# Designing a minibinder for a bacterial class I SAM-dependent methyltransferase

Target sequence: MSSASSSRGAYVFVARKGRSVAGRLGVLRRLEAADGRLARHTRTLFAIHDVDDLAALDVPWWVYGAAERVERFLRERGGRARVFEYGSGASTLWLASRAGEVHSVEHHPAFADLMADRVSGLPRVSLRQVPAQPATDGRPATPSRRHGHRGLDFTEYVRAIDTVPGEFDLIVVDGRAREQCLAHSAGRLAADGLLVFDNSNRRRYDAALRHCGLHVERIRGAAPCLPYPTETALLTRLPGSGDERAPG

Starting binder: SDEEEFEEYLGELVDFAYDPSKSTLTVTHEDNTLDITKNDDGTLRLKWTLVDDEGEVITETTILPIGNPAERTLARLYVYAAIETIISFN

This is the structural model for those sequences.
């Protein structure tokens, strides 16, 4: 399985051998007959191998409680929110029907092509491919430890928000280089804005979350397509930090 | 059956180790493990130990009820998905 967990927008699970597909269809049939929250969640665990089931979920891959909060936030803004998203995928499509404009960046070339097809008929979505670049001196300013990314620099990816002027009502940090994306984009959040930081339960993110200058609410629970609990953090401006003169 | 075929598929990809003293089956694929424990209180404990794409170790736990036949059927299906995630994680 390719790196679906590290780049939600980059990977769709590749089809398995025929026996595995047939087995999963039998499991899905039994799950469709069952009722209740656990059964519905269990169905999402198998949806990633069926494009029609994946599309029908119509959910971002965030903790359910966080997604509910974000949906309410977007509805309160009349569907006109300005969104910047690091990391494309299910959330990009979910946002497209709930926000006024969605600016999404994707680092993985193959997944960016797939997503471009999916969003081509959605005028509210601007998807930009911004791959990591070779470090000019072998010392990337924004590195990744991920296998195969040694010597690659995500600085252009982190700075992609700079090409879109103004403040954002919602910023989504769900791609690569999340510490740097958070630090770089926090000042672009509108005074009453919301920032979504997925997988906030990694120790490596603790310092970035502590020092970003925003209020951090960690929401732990189940999320679609994951059989174990995880965490999505919701971040907001602290009282008095919403100076109207802050840079966009 | 479809379920038997799925079990064979999974069994070809992972290593199993059972500890009867703890009623725990450990399923391993590369650096990722899943411990499946039957508790005395009618629950099944699933504990993942995973290495993410930046090399950080993650541990997570899910508890499933298994106190009646419907719950046991759903838990079995859940376990199949749980095993597949350690194969596909990364």
């Amino acid at each position: 399985m390719s790196s679906a967990s590290s780049s939600r927008g980059a990977y769709v699970f590749v089809a398995r051998k025929g026996r595995s597909v047939a087995g999963r269809l039998g499991v899905l049939r039994r799950l469709e007959a069952a009722d209740g929250r656990l059964a519905r969640h269990t169905r999402t665990l198998f949806a990633i191998h069926d494009v029609d089931d994946l599309a029908a979920l119509d959910v971002p891959w965030w903790v359910y409680g966080a997604a509910e909060r974000v949906e309410r936030f977007l509805r309160e803004r009349g569907g006109r929110a300005r969104v910047f998203e690091y990391g494309s995928g299910a959330s990009t499509l979910w946002l497209a029907s709930r926000a006024g404009e969605v600016h999404s960046v994707e680092h993985h070339p193959a997944f960016a092509d797939l997503m471009a097809d999916r969003v081509s008929g959605l005028p509210r979505v601007s998807l930009r491919q911004v791959p990591a670049q070779p470090a000019t001196d072998g010392r990337p300013a924004t590195p990744s430890r991920r296998h195969g990314h040694r010597g690659l620099d995500f600085t252009e990816y982190v700075r992609a928000i700079d090409t879109v002027p103004g403040e954002f009502d919602l910023i989504v940090v769900d791609g690569r280089a999340r510490e740097q994306c958070l630090a770089h984009s926090a000042g672009r959040l509108a005074a009453d804005g919301l920032l979504v930081f997925d997988n906030s339960n990694r120790r490596r993110y603790d310092a970035a979350l502590r020092h970003c200058g925003l209020h951090v609410e960690r929401i732990r629970g189940a999320a679609p397509c994951l059989p174990y609990p995880t965490e999505t953090a919701l971040l907001t401006r602290l009282p008095g930090s919403g100076d109207e003169r802050a840079p966009g | 059956s479809d379920e038997e075929e799925f079990e064979e598929y999974l069994g070809e990809l992972v290593d199993f180790a059972y500890d009867p003293s703890k009623s725990t089956l450990t399923v391993t694929h590369e650096d990722n493990t899943l411990d499946i424990t039957k508790n005395d209180d009618g629950t099944l404990r699933l504990k993942w130990t995973l290495v993410d794409d930046e090399g950080e170790v993650i541990t997570e736990t899910t508890i499933l009820p298994i106190g009646n036949p419907a719950e046991r059927t759903l838990a079995r299906l859940y376990v199949y998905a749980a095993i597949e995630t350690i194969i596909s994680f990364n």

All structures and outcomes here are computed rather than measured, and real binding may differ.

## Mutant 1

How does the starting binder respond to D2->R, E3->K and Y9->H in helix 1, with L74->T in helix 2?

The mutant scores below the start, which remains the parent sequence. K3 loses the salt bridge to target R30, and H9 no longer rests against target S20. Binder L74 covers target L38, A39 and T42, whereas the shorter threonine keeps only L38. Charge reversal and reduced hydrophobic contact may both contribute.

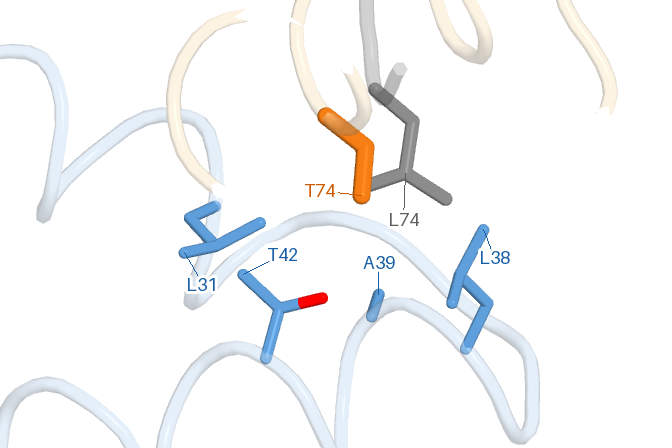
L74->T, with the old side chain gray, the new one orange, and target L31, L38, A39 and T42 blue. Here and below, any dashes link polar atoms that lie close in one sampled model; the description keeps to bonds found in a majority of the models.

## Mutant 2

What follows from E3->P, with E54->Q in a loop and E56->D in strand 5?

Predicted affinity is far lower. Q54 loses the salt bridge to target R176 and the hydrogen bond to S144. D56 pairs with target R145 and R204 but lacks glutamate's hydrogen bonds to the R203 and R204 backbone, suggesting that reach matters as well as charge. P3 trades the bridge to target R30 for contact with V27.

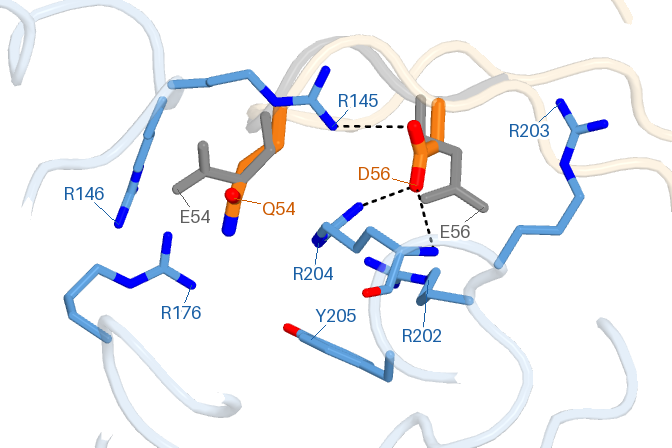
E54->Q and E56->D among target R145, R176, R203 and R204.

## Mutant 3

What is the effect of W48->F in strand 4, with T73->E and S88->N in helix 2?

The mutant is superior by the score and becomes the parent sequence. E73 forms a salt bridge with target R30, where threonine has no stable partner. The smaller ring of F48 still meets target P227 and Y228, while N88 gives up target F13. The new charge pair is a plausible cause, although no substitution is tested alone.

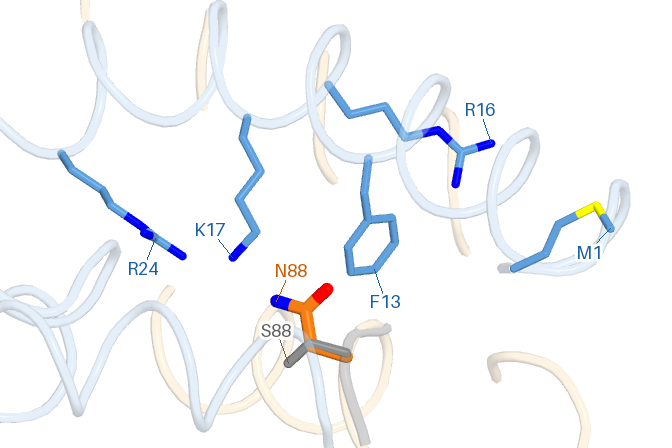
S88->N with target F13, R16, K17 and R24.

## Mutant 4

How do Y9->A, L50->I, D53->W and E56->W fare together?

The mutant is expected to be a much weaker binder. In the binder's loop, W53 still touches target R146 and R176 but cannot form aspartate's salt bridges. W56 likewise lies against target R204 without the former bridge or backbone hydrogen bonds, so bulk seems a poor replacement for charge here. A9 loses target R16, R19 and S20, while I50 retains target Y228.

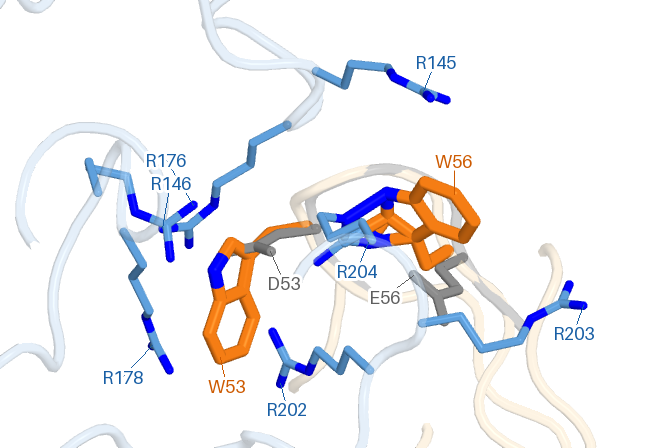
D53->W and E56->W among target R146, R176, R202 and R204.

## Mutant 5

What happens with L50->Q and L64->M in the strands, plus Y78->R in helix 2?

The combination is predicted to be very harmful. R78 preserves the hydrogen bond to the target P227 backbone, but loses the tyrosine's packing against L38, L45 and P227. That largely nonpolar patch probably suits a ring better than a charge. M64 also loses target L38, and a new hydrogen bond from Q50 to target Y228 does not rescue the mutant.

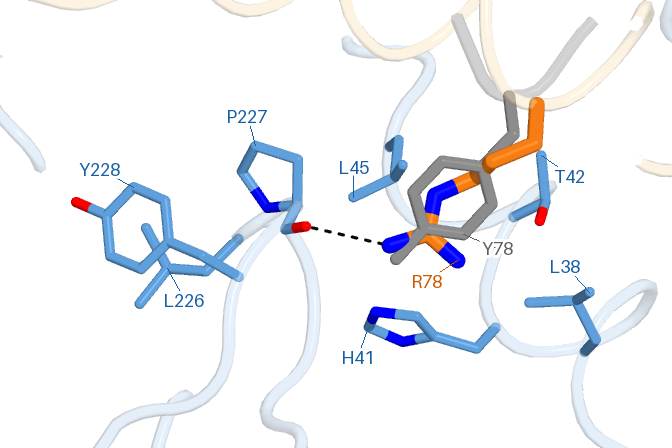
Y78->R beside target L38, T42, L45 and P227.

## Mutant 6

Where do D2->E, F6->Q, E54->P and L74->G leave the binder?

It scores far below the parent sequence. Q6 loses the phenylalanine's contacts with target S20, G23 and F46, and G74 has no side chain to cover target L38, A39 and T42. E2 and P54 drop the salt bridges to target R29 and R176, respectively. With both helices and the loop affected, the cost cannot be assigned to one position.

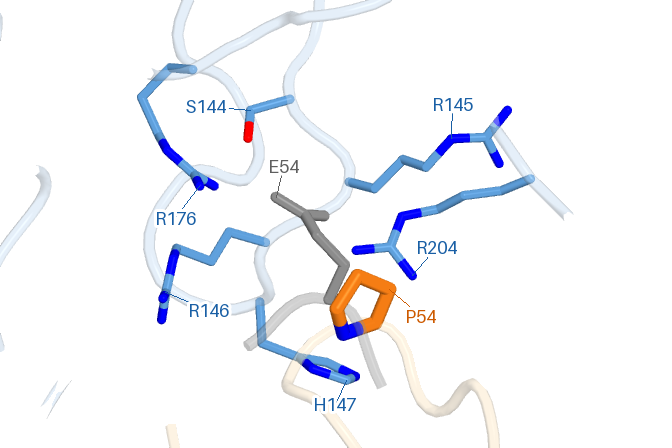
E54->P near target S144, R145, R176 and R204.

## Mutant 7

What do E3->Q, D52->Y, I58->W and L74->Y do?

Predicted affinity is much lower. The mutant cannot be placed reliably on the target, so its contacts are unknown. In the parent sequence, E3 pairs with target R30, D52 in strand 4 pairs with target R202 and R204, and I58 leans on that same R202. Removing acids while enlarging positions 52, 58 and 74 may spoil both charge pairing and fit.

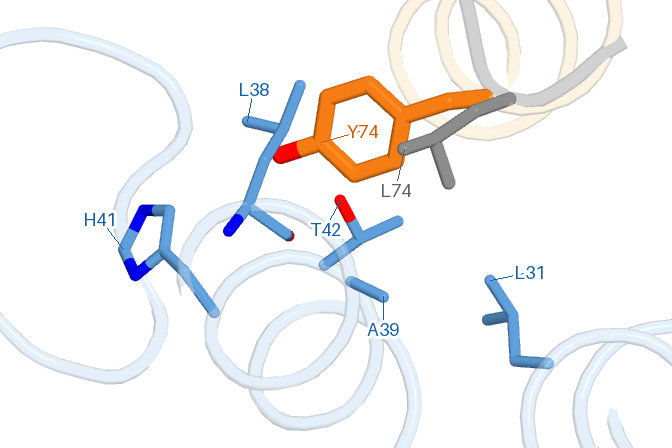
L74->Y overlaid on the parent sequence's pose, with target L31, L38, A39 and T42.

## Mutant 8

How does a mutant with D2->V, E12->A and E54->H compare?

The set is predicted to be harmless, scoring about the same, and is not carried forward. Salt bridges to target R29, R19 and R176 disappear. In exchange, V2 meets target A22 and G23, while H54 lies against target R145 and R146 and hydrogen-bonds to R204. These gains may offset the losses, so not every acid appears essential.

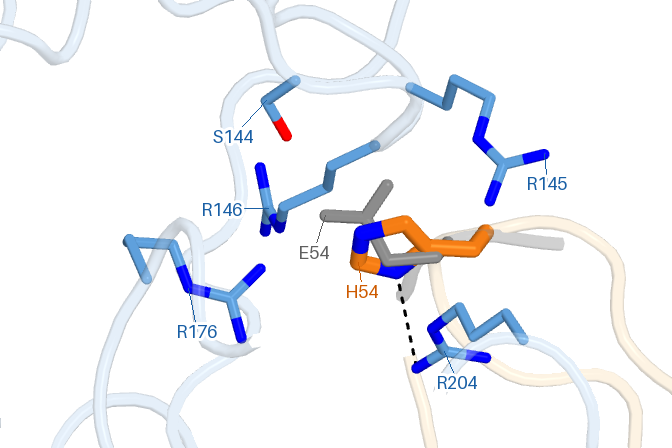
E54->H among target R145, R146, R176 and R204.

## Mutant 9

What comes of E3->I, E71->G, R72->I and N90->Q?

The mutant is expected to be a stronger binder and becomes the parent sequence. I3 exchanges a salt bridge with target R30 for packing against G26, V27 and R30. Since binder E73 already pairs with that arginine, a nonpolar side chain may be more useful here. Positions 71 and 72 have no lasting contact before or after, and the terminal Q90 only grazes the target, though any of them could contribute.

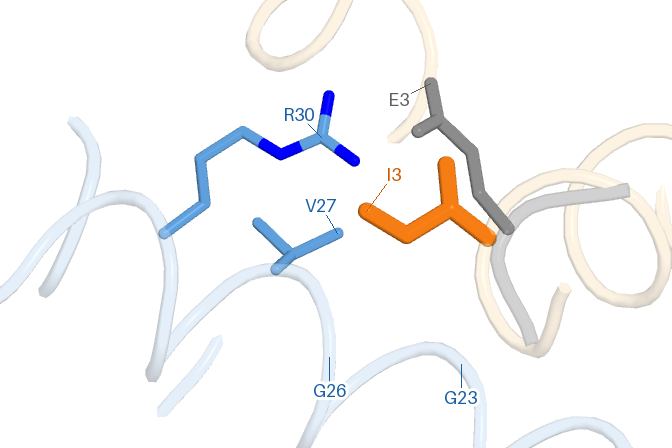
E3->I beside target G23, G26, V27 and R30.

## Mutant 10

What is the result of E56->D, L74->R and F89->L?

The mutant is inferior by the score. R74 merely brushes target L38, leaving the patch that leucine covers, probably because a charged side chain suits it poorly. D56 retains the salt bridge to target R204 and adds one to R145, but loses R202 and R203. Binder position 89 stays at the fringe of the interface.

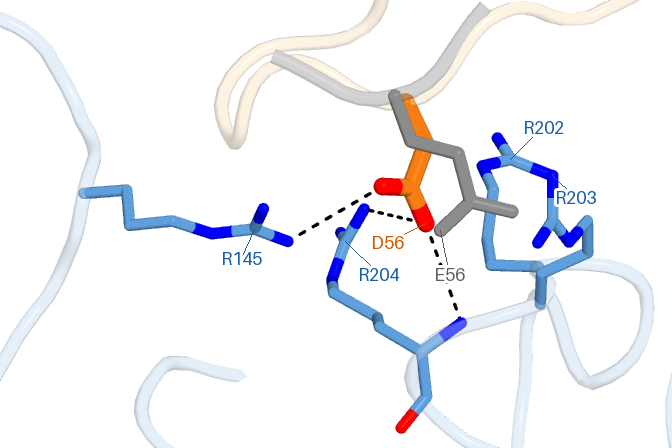
E56->D with target R145, R202, R203 and R204.

## Mutant 11

How do I3->H, E54->Y and T61->W affect the design?

Predicted affinity is lower. H3 hydrogen-bonds to target R30 but gives up isoleucine's packing. Y54 replaces the salt bridge to target R176 with a hydrogen bond and loses the bond to S144. W61, like threonine, hardly reaches target P229. Because mutant 8 tolerates a ring at position 54, the loss at position 3 is a reasonable, though unproven, explanation.

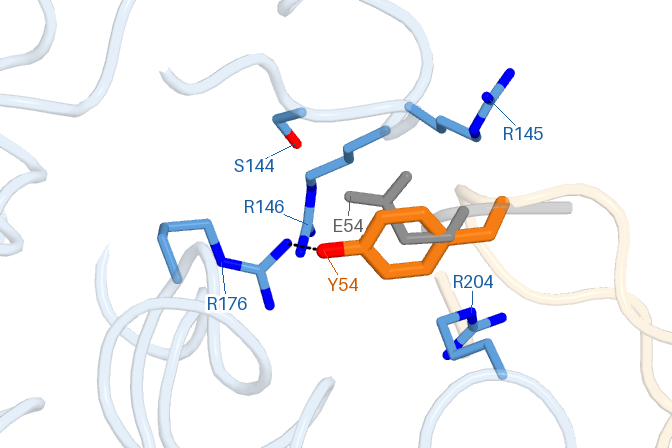
E54->Y near target S144, R145, R176 and R204.

## Mutant 12

What happens on combining D2->W, D53->L, Y78->M and E84->W?

The mutant scores far below the parent sequence. M78 retains target L45 and P227 but loses L38 and T42, and it has no hydroxyl to bond with the target backbone. The other substitutions remove salt bridges: D2 to target R29, D53 to target R146 and R176, and E84 in helix 2 to target R24. The binder also shifts, so some losses may be indirect.

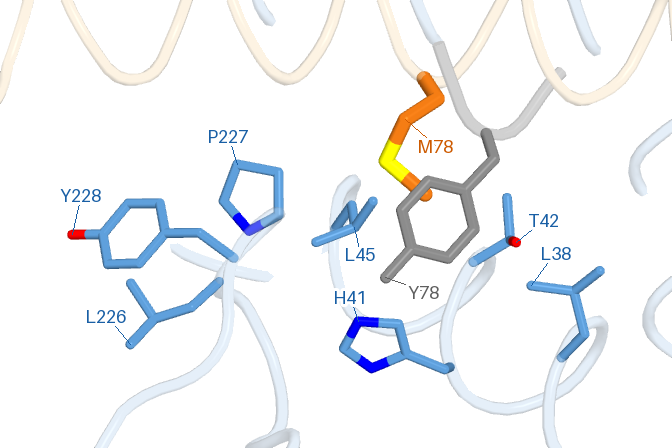
Y78->M beside target L38, T42, L45 and P227.

## Mutant 13

How does the binder fare with E60->A, Y78->Q, Y80->Q and F89->I?

It is expected to be a far weaker binder. In strand 5, A60 cannot make glutamate's hydrogen bond to target N201 or salt bridge to R220. Q78 offers a hydrogen bond to target T42 in place of broad aromatic packing, and Q80 loses target F46, while I89 remains peripheral. The binder settles differently, plausibly because both strand and helix lose anchors.

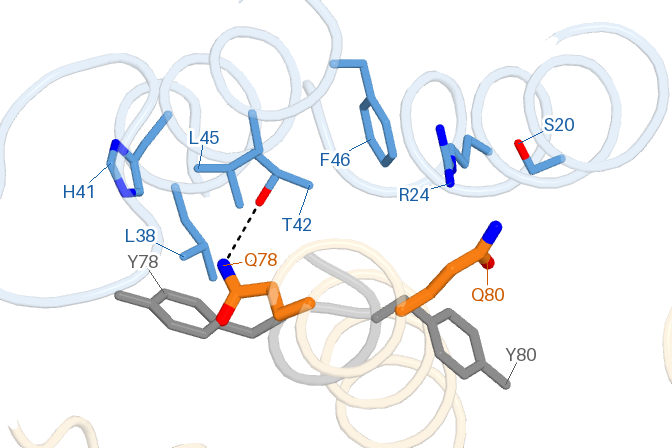
Y78->Q and Y80->Q with target L38, T42, L45 and F46.

## Mutant 14

What follows from T61->L, L74->Y and L77->F?

The mutant is greatly inferior by the score. No dependable arrangement of the complex emerges, so new contacts cannot explain the result. In the parent sequence, L77 fits against target V27, R30 and L31, one helical turn from binder L74. Two aromatic rings may be too bulky for this face of helix 2.

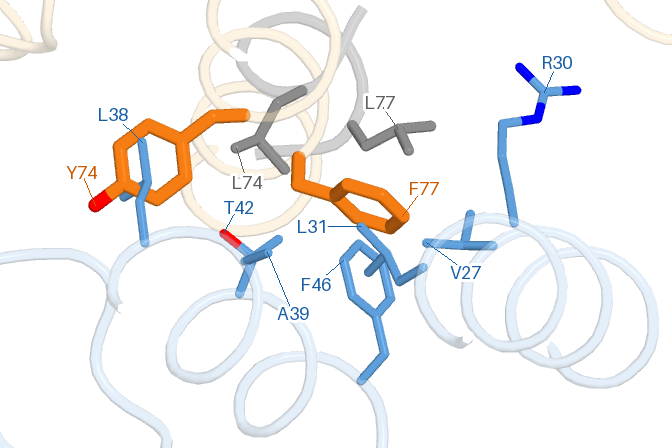
L77->F and L74->Y overlaid on the parent sequence's pose, with target V27, L31, L38 and T42.

## Mutant 15

What is the effect of E54->G, L64->I and L74->F?

Together they are predicted to be strongly harmful. F74 keeps target L38 and T42 but loses A39, while binder residues 64, 65 and 78 all lose their hold on target L38. This suggests that shape matters here as well as hydrophobicity. G54 also forfeits glutamate's polar contacts and may loosen the loop.

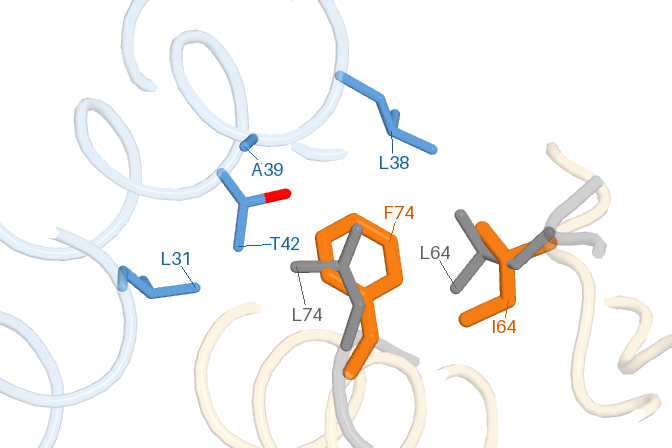
L74->F and L64->I near target L31, L38, A39 and T42.

## Mutant 16

Where do F6->Y, L50->F and L77->V leave the design?

Predicted affinity is lower, and the parent sequence stands. Y6 keeps target F46 but loses G23, R24 and V27, perhaps because its added hydroxyl fits poorly. The shorter V77 holds target V27 and L31 but no longer reaches R30. F50, like leucine, rests on target Y228.

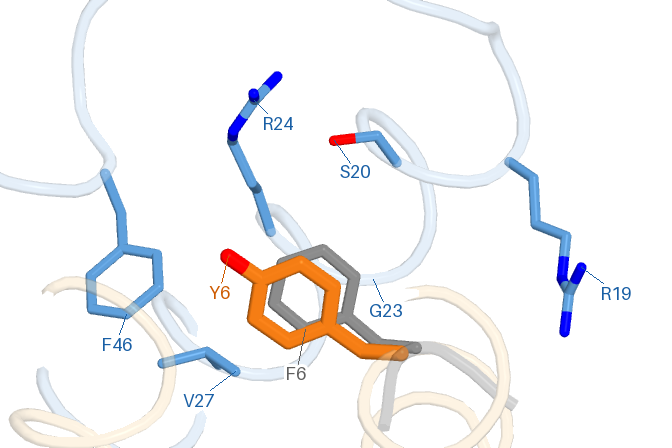
F6->Y beside target G23, R24, V27 and F46.

## What this target wants from a binder

The best design is mutant 9, which scores far above the start and has a confidently predicted interface. It carries E3->I, W48->F, E71->G, R72->I, T73->E, S88->N and N90->Q.

Final binder: SDIEEFEEYLGELVDFAYDPSKSTLTVTHEDNTLDITKNDDGTLRLKFTLVDDEGEVITETTILPIGNPAGIELARLYVYAAIETIINFQ

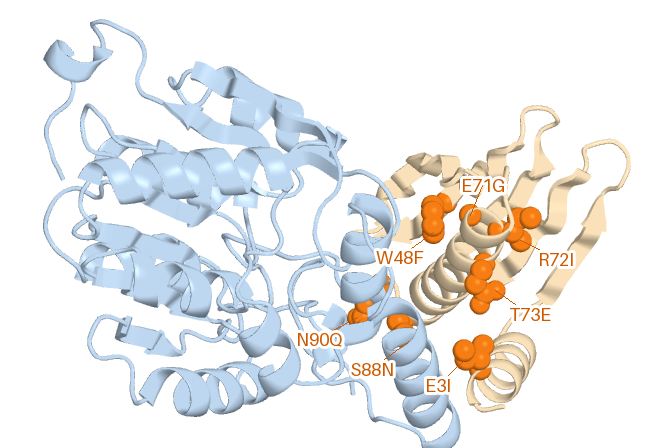
The final complex, with the target pale blue, the binder pale orange and side chains that differ from the start as orange spheres.

Because substitutions come in groups, preferences at single positions are inferences. Against the target's helices, the predictions favor closely fitting nonpolar side chains: binder I3, F6 and L77 around target V27, and binder L74 on target L38, A39 and T42. Binder Y78 adds both an aromatic surface and a hydrogen bond to the target P227 backbone, while binder F48 and L50 cover target Y228.

Against the target's arginines, the predictions favor acids. Binder D52, D53 and E56 engage the target's R146, R176, R202 and R204, and binder E60, E73 and E84 pair with target R220, R30 and R24, respectively. Binder D2, E12 and E54 appear replaceable when other contacts compensate.

The predictions disfavor shrinking, charging or enlarging binder L74, removing the ring of Y78, making F6 more polar, shortening E56, and trading several acids for bulky hydrophobic residues.